A histidine in a loop near the C-terminus marks one end of this binding site, which otherwise runs along a helical stretch of leucines, methionines and scattered polar residues. The target is a type I restriction modification DNA specificity domain-containing protein from Actinomadura, possibly a single domain of it. All structures and binding changes here are computed, and none is confirmed by measurement.

Target sequence: MSPAGAASAPTASLATARPPSGGGGVPVLTADDVRAGTDPSGTAAADPGLVMLEPGDVVATAAGSARVIMSAGAALGPYLTLYRPDPDRLDPRFLAGFLAFARTRTGTGSSRTDLRRARIPRLSLDDQRAYGRAFQEMAQLTQTLSEMSSLGEALVRLSFDGLLDGHLRPRR

Starting binder sequence: MSEEEREKFEEWKEELFEVLKKLEEKMRKVVKRLKRLRKEFGYNPEFEEAYMDAIYALDDVEELVKELIKAIKENMK

The two are predicted to dock like this:
């Protein structure tokens, strides 16, 4: 008796690697990078124990950010959970969106422990892809709004500095 | 004005200009993302109208940021 096709199993995250002494390093995707949607900002010494990311991987933080990996070359950073879905059974964008957004529903109260045991709706692959496209657009919108908010804060700081330094004057 | 005061003013102005340019660019990108997200939903005329109202409001704010950038550049003469 063959087991039915199972959803992909999550792979545990690895501990933080120490910086290399006197050499180059492997790029490392950090939890802050996942949250901010930025390129890998960490480095680690080359080590066969590093978990190297592959296109199609989904990486999640404990706080609920999730991201689909689009290119190889970086290692998984500490305190991250790696999911490596079989794309013929589980669309990576659908998985990432579910991990990122499911706990925001009113009345569901999802806990962080559900990230490793997430009960993902069983949808056809075609439906998963449709939801995944929407989830990806939702994630990109959220990131762009966050970047805009950061720029607004910079504008406020510059305005304050300008008033104090005499570059700007209040309207009389 | 001392040379030090002039350099500080020019550095502040350049930083302000760059922040405003990035802000305008991101506002344009938010509009683009809203338009793309709207297309991922099935047809609903009330939802469509609400999305278009939000897009128009963001376009208006983007134009105000463009006008501010222009005013800063004109005051550099």
């Amino acid at each position: 008796m063959s087991p039915a096709g199972a959803a992909s199993a999550p792979t545990a995250s690895l501990a933080t690697a120490r910086p290399p002494s006197g050499g180059g390093g492997v790029p490392v995707l950090t939890a802050d990078d996942v949250r901010a949607g930025t390129d890998p900002s960490g480095t680690a010494a080359a080590d066969p124990g590093l978990v190297m990311l592959e296109p199609g991987d989904v990486v999640a933080t404990a706080a609920g950010s999730a991201r689909v990996i689009m290119s190889a070359g970086a290692a998984l950073g500490p305190y991250l959970t790696l999911y490596r879905p079989d794309p013929d059974r589980l669309d990576p964008r659908f998985l990432a969106g579910f991990l990122a957004f499911a706990r925001t529903r009113t009345g569901t109260g999802s806990s962080r422990t559900d990230l490793r045991r997430a009960r993902i709706p069983r949808l056809s692959l075609d439906d998963q892809r449709a939801y995944g496209r929407a989830f990806q657009e939702m994630a990109q919108l959220t990131q762009t709004l966050s970047e805009m908010s950061s720029l607004g804060e910079a504008l406020v700081r510059l305005s304050f500095d300008g008033l104090l330094d005499g570059h700007l004057r209040p309207r009389r | 004005m001392s040379e030090e005061e002039r350099e500080k003013f020019e550095e502040w102005k350049e930083e302000l200009f760059e922040v405003l340019k990035k802000l305008e660019e991101k506002m344009r990108k938010v509009v683009k993302r809203l338009k793309r997200l709207r297309k991922e939903f099935g047809y609903n005329p009330e939802f469509e109208e609400a999305y278009m109202d939000a897009i128009y409001a963001l376009d208006d704010v983007e134009e105000l940021v463009k006008e501010l950038i222009k005013a800063i550049k004109e005051n550099m003469k």

The 77-residue minibinder lays its first helix along the site. Substitutions lie in that helix unless noted, and residues numbered above 100 belong to the target. Each variant is compared with the parent sequence, the best design up to that point.

## Variant 1: W12F, L20N

Binder W12 hydrogen-bonds to the backbone of target L158 and rests against G162, H167 and L168, while L20 touches L155. The sequence containing W12F and L20N is predicted to bind more loosely. F12 keeps the packing but cannot donate the hydrogen bond, and polar N20 leaves L155. Either loss could be responsible.

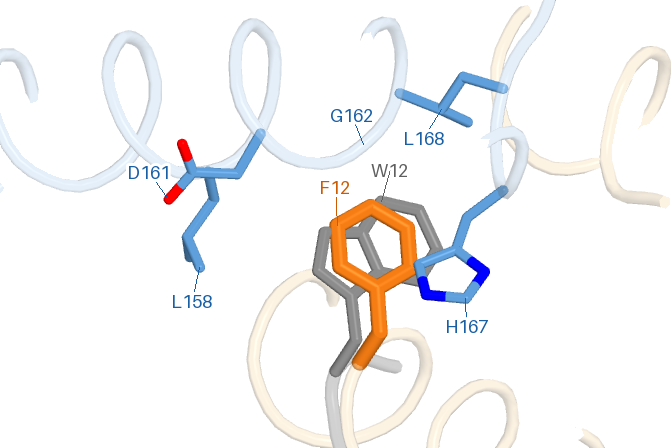
W12F beside target L158, G162, H167 and L168, with the old side chain gray, the new one orange and target residues blue. The close-ups each come from a single predicted structure, whose polar contacts are dashed; the text counts only contacts that most of the models share.

## Variant 2: W12H, V19F, L20M

Along with W12 and L20, this variant changes V19, which sits against target A154, L155 and L158. The binder is predicted to underperform the parent sequence by a wide margin. No reliable pose emerges, so the cause is uncertain, although phenylalanine may crowd the space that valine fills.

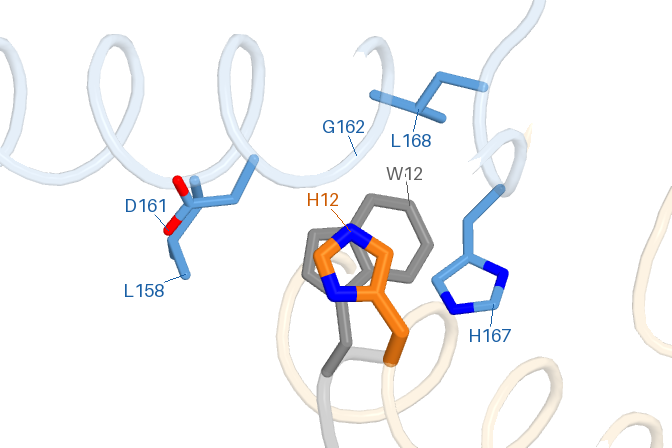
W12H with target L158, G162, H167 and L168.

## Variant 3: V19T, L23M, K29N, L37M

V19 lies on the target's leucine patch, L23 on M148 and L151, K29 on T144, and L37 on E137 and M138. Predicted affinity falls. T19 loses A154 and M23 loses M148, while N29 keeps T144 and M37 adds L141. A hydroxyl among leucines is a plausible cost, but it is not tested alone.

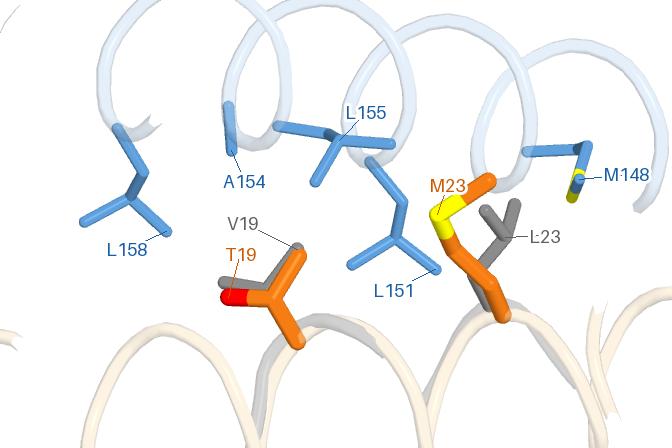
V19T and L23M with target M148, L151, A154, L155 and L158.

## Variant 4: F9Q, L16V, L20F, L37D

F9 contacts target H167, L16 contacts L158, L20 contacts L155, and L37 meets E137 and M138. The sequence containing these substitutions is expected to bind more loosely. Its placement on the target is unresolved. D37 would trade a nonpolar contact for a negative charge near E137, which may contribute.

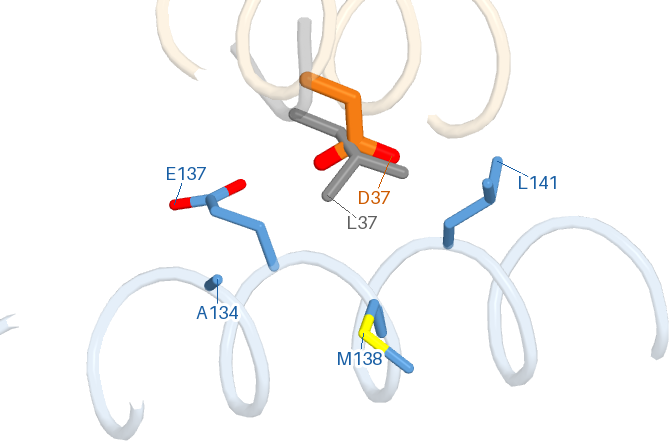
L37D, laid onto the earlier design's pose, with target A134, E137, M138 and L141.

## Variant 5: E24A, V30I, E40L

E24 has no stable target contact, V30 touches T144 and L145, and E40 forms a salt bridge with R133 beside A134. In the prediction, the binder performs like the parent sequence, which is retained. I30 also reaches L141 and M148, and L40 lies against R133, A134 and E137. Added packing may offset the lost salt bridge.

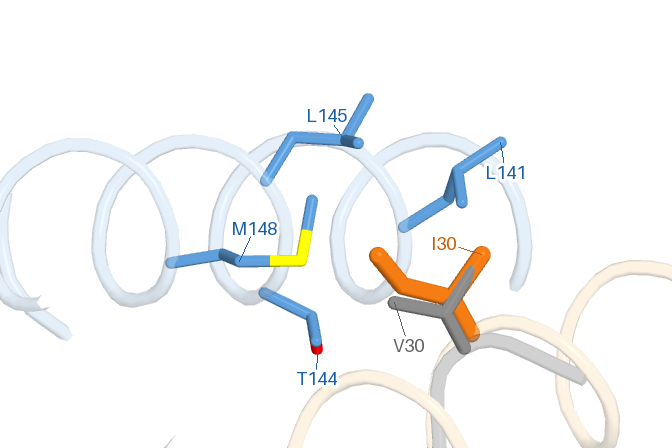
V30I with target L141, T144, L145 and M148.

## Variant 6: V19E, M27E, V30L

V19 covers target A154, L155 and L158, M27 meets M148, and V30 meets T144 and L145. Computed affinity falls sharply. The model gives no dependable pose, but two carboxylates facing nonpolar surface would be costly to bury and are the likeliest cause.

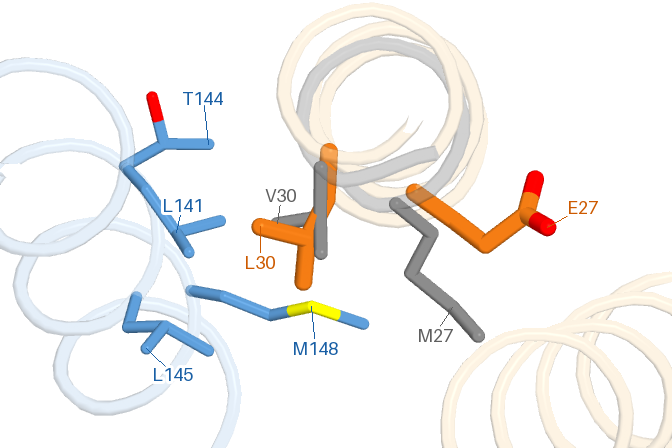
V30L and M27E with target L141, T144, L145 and M148.

## Variant 7: L23M, V61F

L23 touches target M148 and L151, whereas V61, in the second helix, makes no lasting contact. The sequence containing L23M and V61F is predicted to bind more tightly and becomes the parent sequence. M23 extends to L155 and V19 gains L151, while F61 shows no persistent target contact in this model. Flexible methionine may fit the patch well, but it also appears in the weaker variant 3, so F61 could matter indirectly.

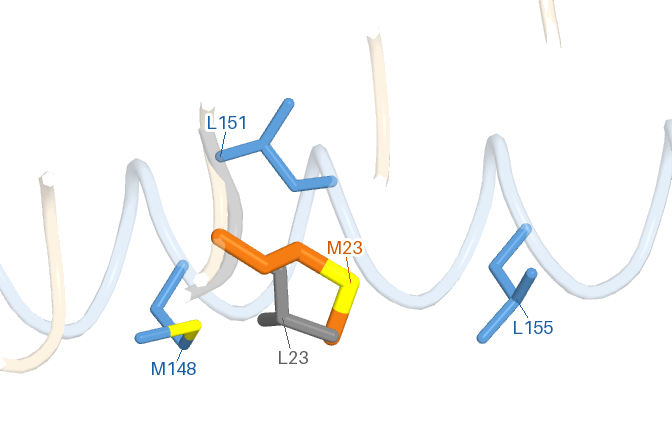
L23M with target M148, L151 and L155.

## Variant 8: E15G, K26E, F41H

In the parent sequence, E15 pairs with target R157 and touches L158, K26 pairs with E147 and touches M148, and loop residue F41 grazes A134. The binder is predicted to underperform severely, and no trustworthy pose is found. E26 would oppose the charge of E147, and G15 would remove a side chain and may destabilize the helix.

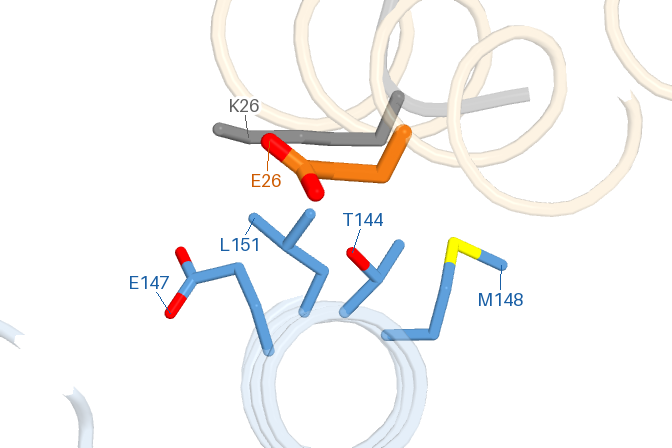
K26E with target T144, E147, M148 and L151.

## Variant 9: R33K, E40T, F61R

R33 hydrogen-bonds to target Q140 and touches L141, E40 pairs with R133, and F61 has no regular target contact. Predicted affinity drops steeply. Without a credible pose, contacts cannot explain the result. One possibility is that a charge at position 61 disturbs packing between the binder's helices.

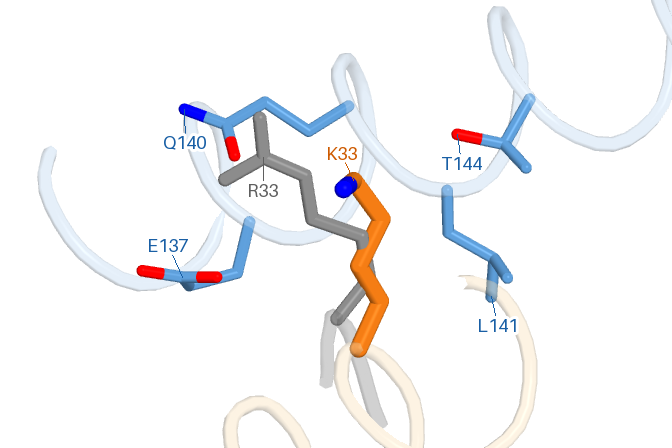
R33K with target E137, Q140, L141 and T144.

## Variant 10: E18N, V30I, R33H, E40F

E18 does not engage the target, V30 touches T144 and L145, R33 bonds to Q140, and E40 pairs with R133. The sequence containing these substitutions is modelled as binding more tightly, and all four carry forward. I30 adds L141 and M148, H33 hydrogen-bonds to E137 while lying against Q140 and L141, and F40 covers R133 and A134. Similar changes at 30 and 40 give no net gain in variant 5, which makes H33 a candidate, though an unproven one.

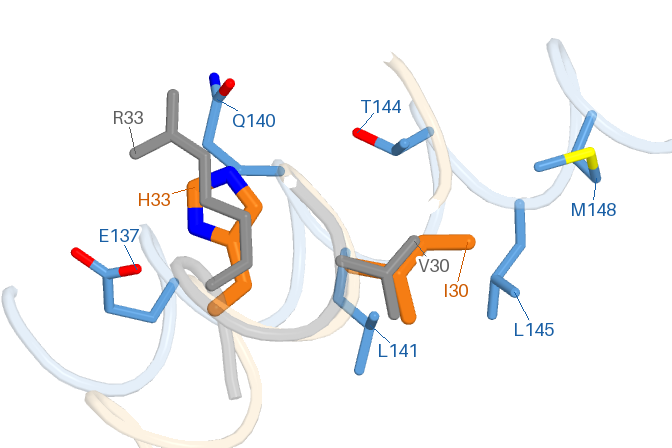
R33H and V30I with target E137, Q140, L141, T144, L145 and M148.

## Variant 11: E7R, F40L

E7 lies outside the interface, and F40 rests on target R133 and A134. The binder is computed to perform like the parent sequence, and neither substitution is kept. R7 makes no stable contact, and L40 meets the same residues as F40, suggesting that an aromatic ring is unnecessary here.

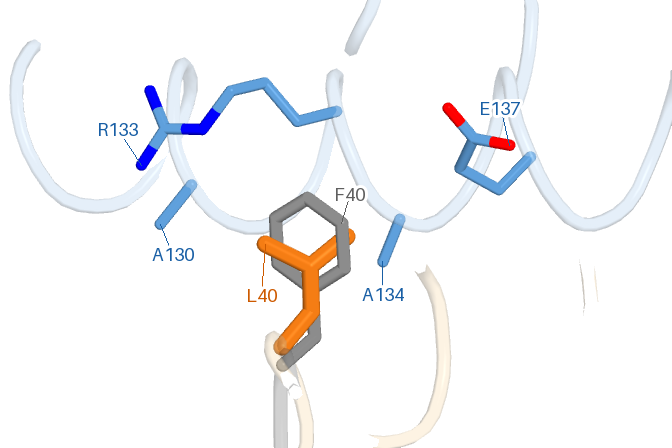
F40L with target A130, R133, A134 and E137.

## Variant 12: W12Y, E15K, F40L

W12 bonds to the target's L158 backbone beside the loop, E15 touches L158, and F40 touches R133 and A134. Predicted affinity rises, making this the new parent sequence. Y12 keeps the hydrogen bond and the G162, H167 and L168 contacts, and adds packing against L158. K15 and L40 keep their predecessors' contacts. Because F40L appears neutral in variant 11, the gain probably comes from Y12, K15 or both.

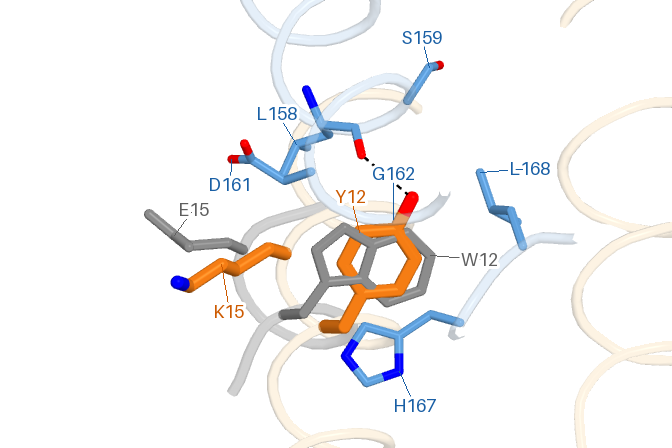
W12Y and E15K with target L158, G162, H167 and L168.

## Variant 13: L20W, K22V, M23Y

L20 contacts target L155, K22 contacts L151, and M23 contacts M148 and L151. The sequence containing these substitutions is predicted to bind much more loosely. V22 keeps L151 and Y23 adds G152 and L155, but W20 only brushes L155, and K26 loses its packing against E147. The two large rings probably fit poorly where the helices approach closely.

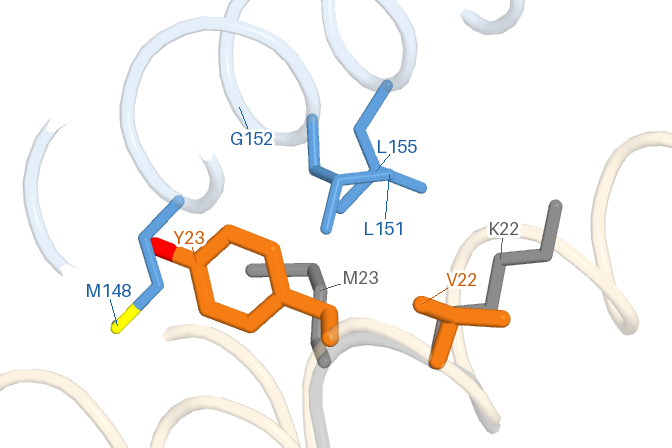
M23Y and K22V with target M148, L151, G152 and L155.

## Variant 14: L16E, I30V, L40Y, L68I

L16 lies on target L158, I30 on T144 and L145, and L40 on R133 and A134, while second-helix L68 has no consistent target contact. The binder is expected to fall far short of the parent sequence. The pose shifts, E16 scarcely reaches L158, and V19 and M23 lose L151 and M148, respectively. V30 and Y40 stay engaged, pointing to the charge at position 16 as a likely cause.

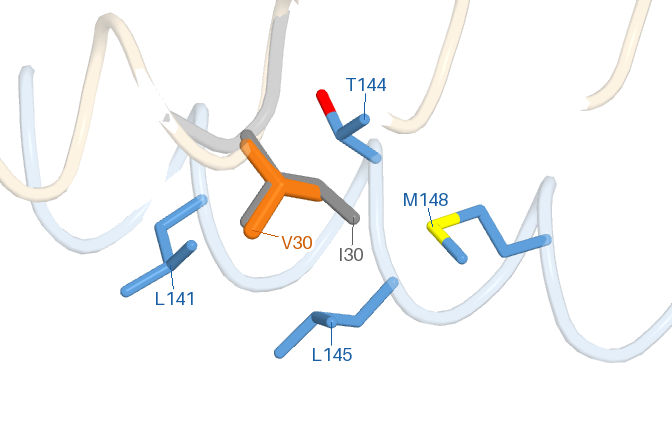
I30V with target L141, T144, L145 and M148.

## Variant 15: R36N, K39R

R36 rests against target E137, and K39 makes no stable contact. Predicted affinity stays level, and the parent sequence stands. N36 hydrogen-bonds to E137 and R39 stays off the target, so a neutral polar residue appears adequate at position 36.

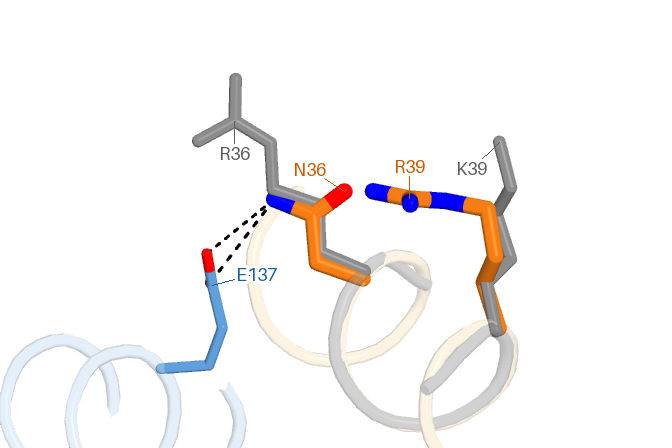
R36N and K39R with target E137.

## Variant 16: K22Y, K29E, L37I, M76A

K22 touches target L151, K29 touches T144, L37 spans A134, E137 and M138, and M76, in the binder's terminal loop, reaches L168. The sequence containing these substitutions is predicted to bind more loosely. Y22 keeps L151, I37 exchanges A134 for L141, A76 loses L168, and E29 sits near the like-charged E147. Repulsion and the lost loop contact may both contribute.

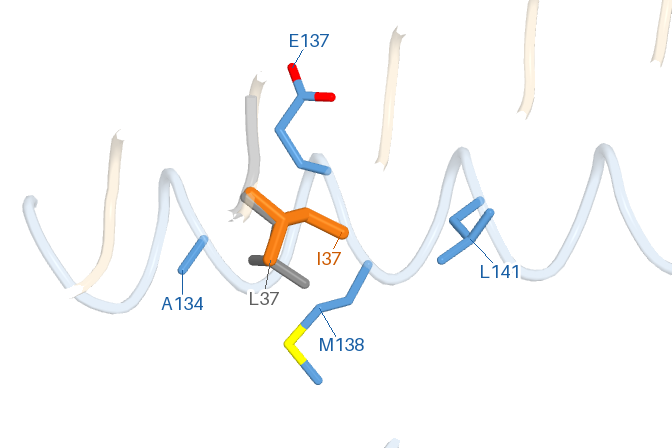
L37I with target A134, E137, M138 and L141.

## Variant 17: Y12N, F61W

Y12 bonds to target L158 and lies against the loop, and F61 now contacts M148 in the parent sequence. The binder is predicted to underperform greatly. N12 only skims L158, D161 and G162, W61 leaves M148, and V19 loses L158. Asparagine is probably too short to replace the ring, although W61 may share the blame.

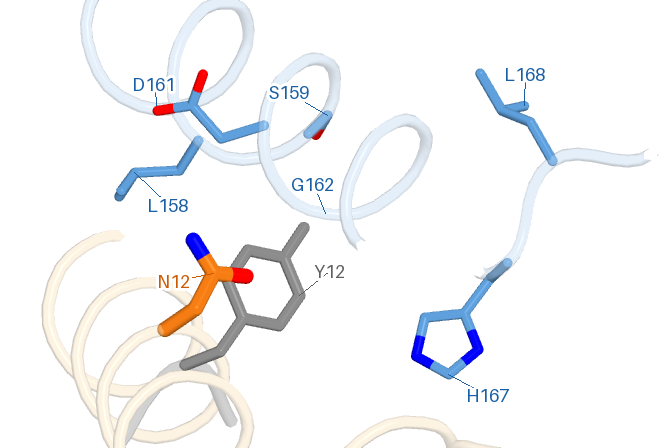
Y12N with target L158, D161, G162, H167 and L168.

## Variant 18: F9L, Y12G, K26R

F9 touches target H167, Y12 spans L158 and the loop, and K26 pairs with E147 beside T144. Computed affinity falls steeply. L9 keeps H167 and R26 keeps the salt bridge, but G12 makes no stable contact and V19 again loses L158. Removal of the ring at position 12 is the most plausible explanation.

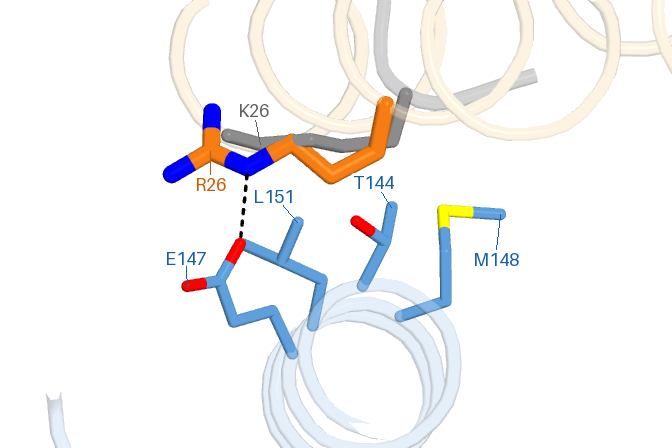
K26R with target T144, E147, M148 and L151.

## Resulting design

Variant 12 is the best design overall, with a confidently modelled interface and much stronger predicted binding than the start. It carries W12Y, E15K, E18N, L23M, V30I, R33H, E40L and V61F.

Final sequence: MSEEEREKFEEYKEKLFNVLKKMEEKMRKIVKHLKRLRKLFGYNPEFEEAYMDAIYALDDFEELVKELIKAIKENMK

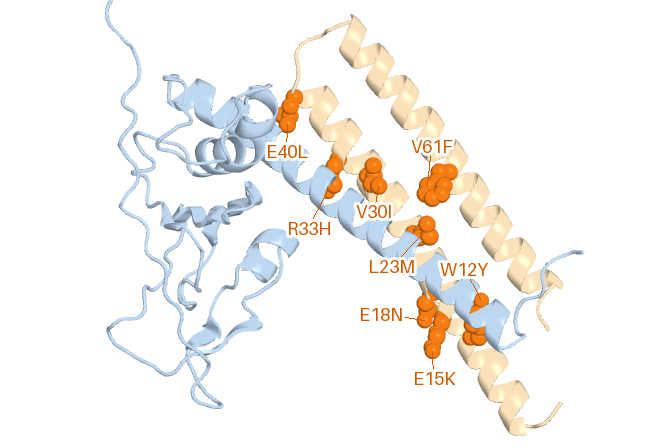
The whole final complex, with the target pale blue, the binder pale orange and side chains that differ from the start as orange spheres.

## What the predictions favor

Because substitutions come in groups, these preferences are inferences. At the loop end of the site, the predictions favor a large aromatic residue at binder position 12, tyrosine or tryptophan, that can hydrogen-bond to the target's L158 backbone while covering G162, H167 and L168. F9 and M76 add contacts with the same loop.

Along the target helix, they favor moderately sized nonpolar side chains: L16, V19 and L20 against the target's L151, L155 and L158 patch; M23 and M27 against M148, backed by F61; and I30, L34 and L37 along L145, L141 and M138. At the edges, they favor a positive charge at position 26 for E147 and hydrogen-bond donors at 33 and 36 near E137. Leucine or phenylalanine serves at 40, where the salt bridge to R133 appears dispensable.

The predictions disfavor small residues at position 12, bulky rings at 19, 20 and 23, polar or acidic residues in the nonpolar stripe, and negative charge at 26 or 29 near target E147.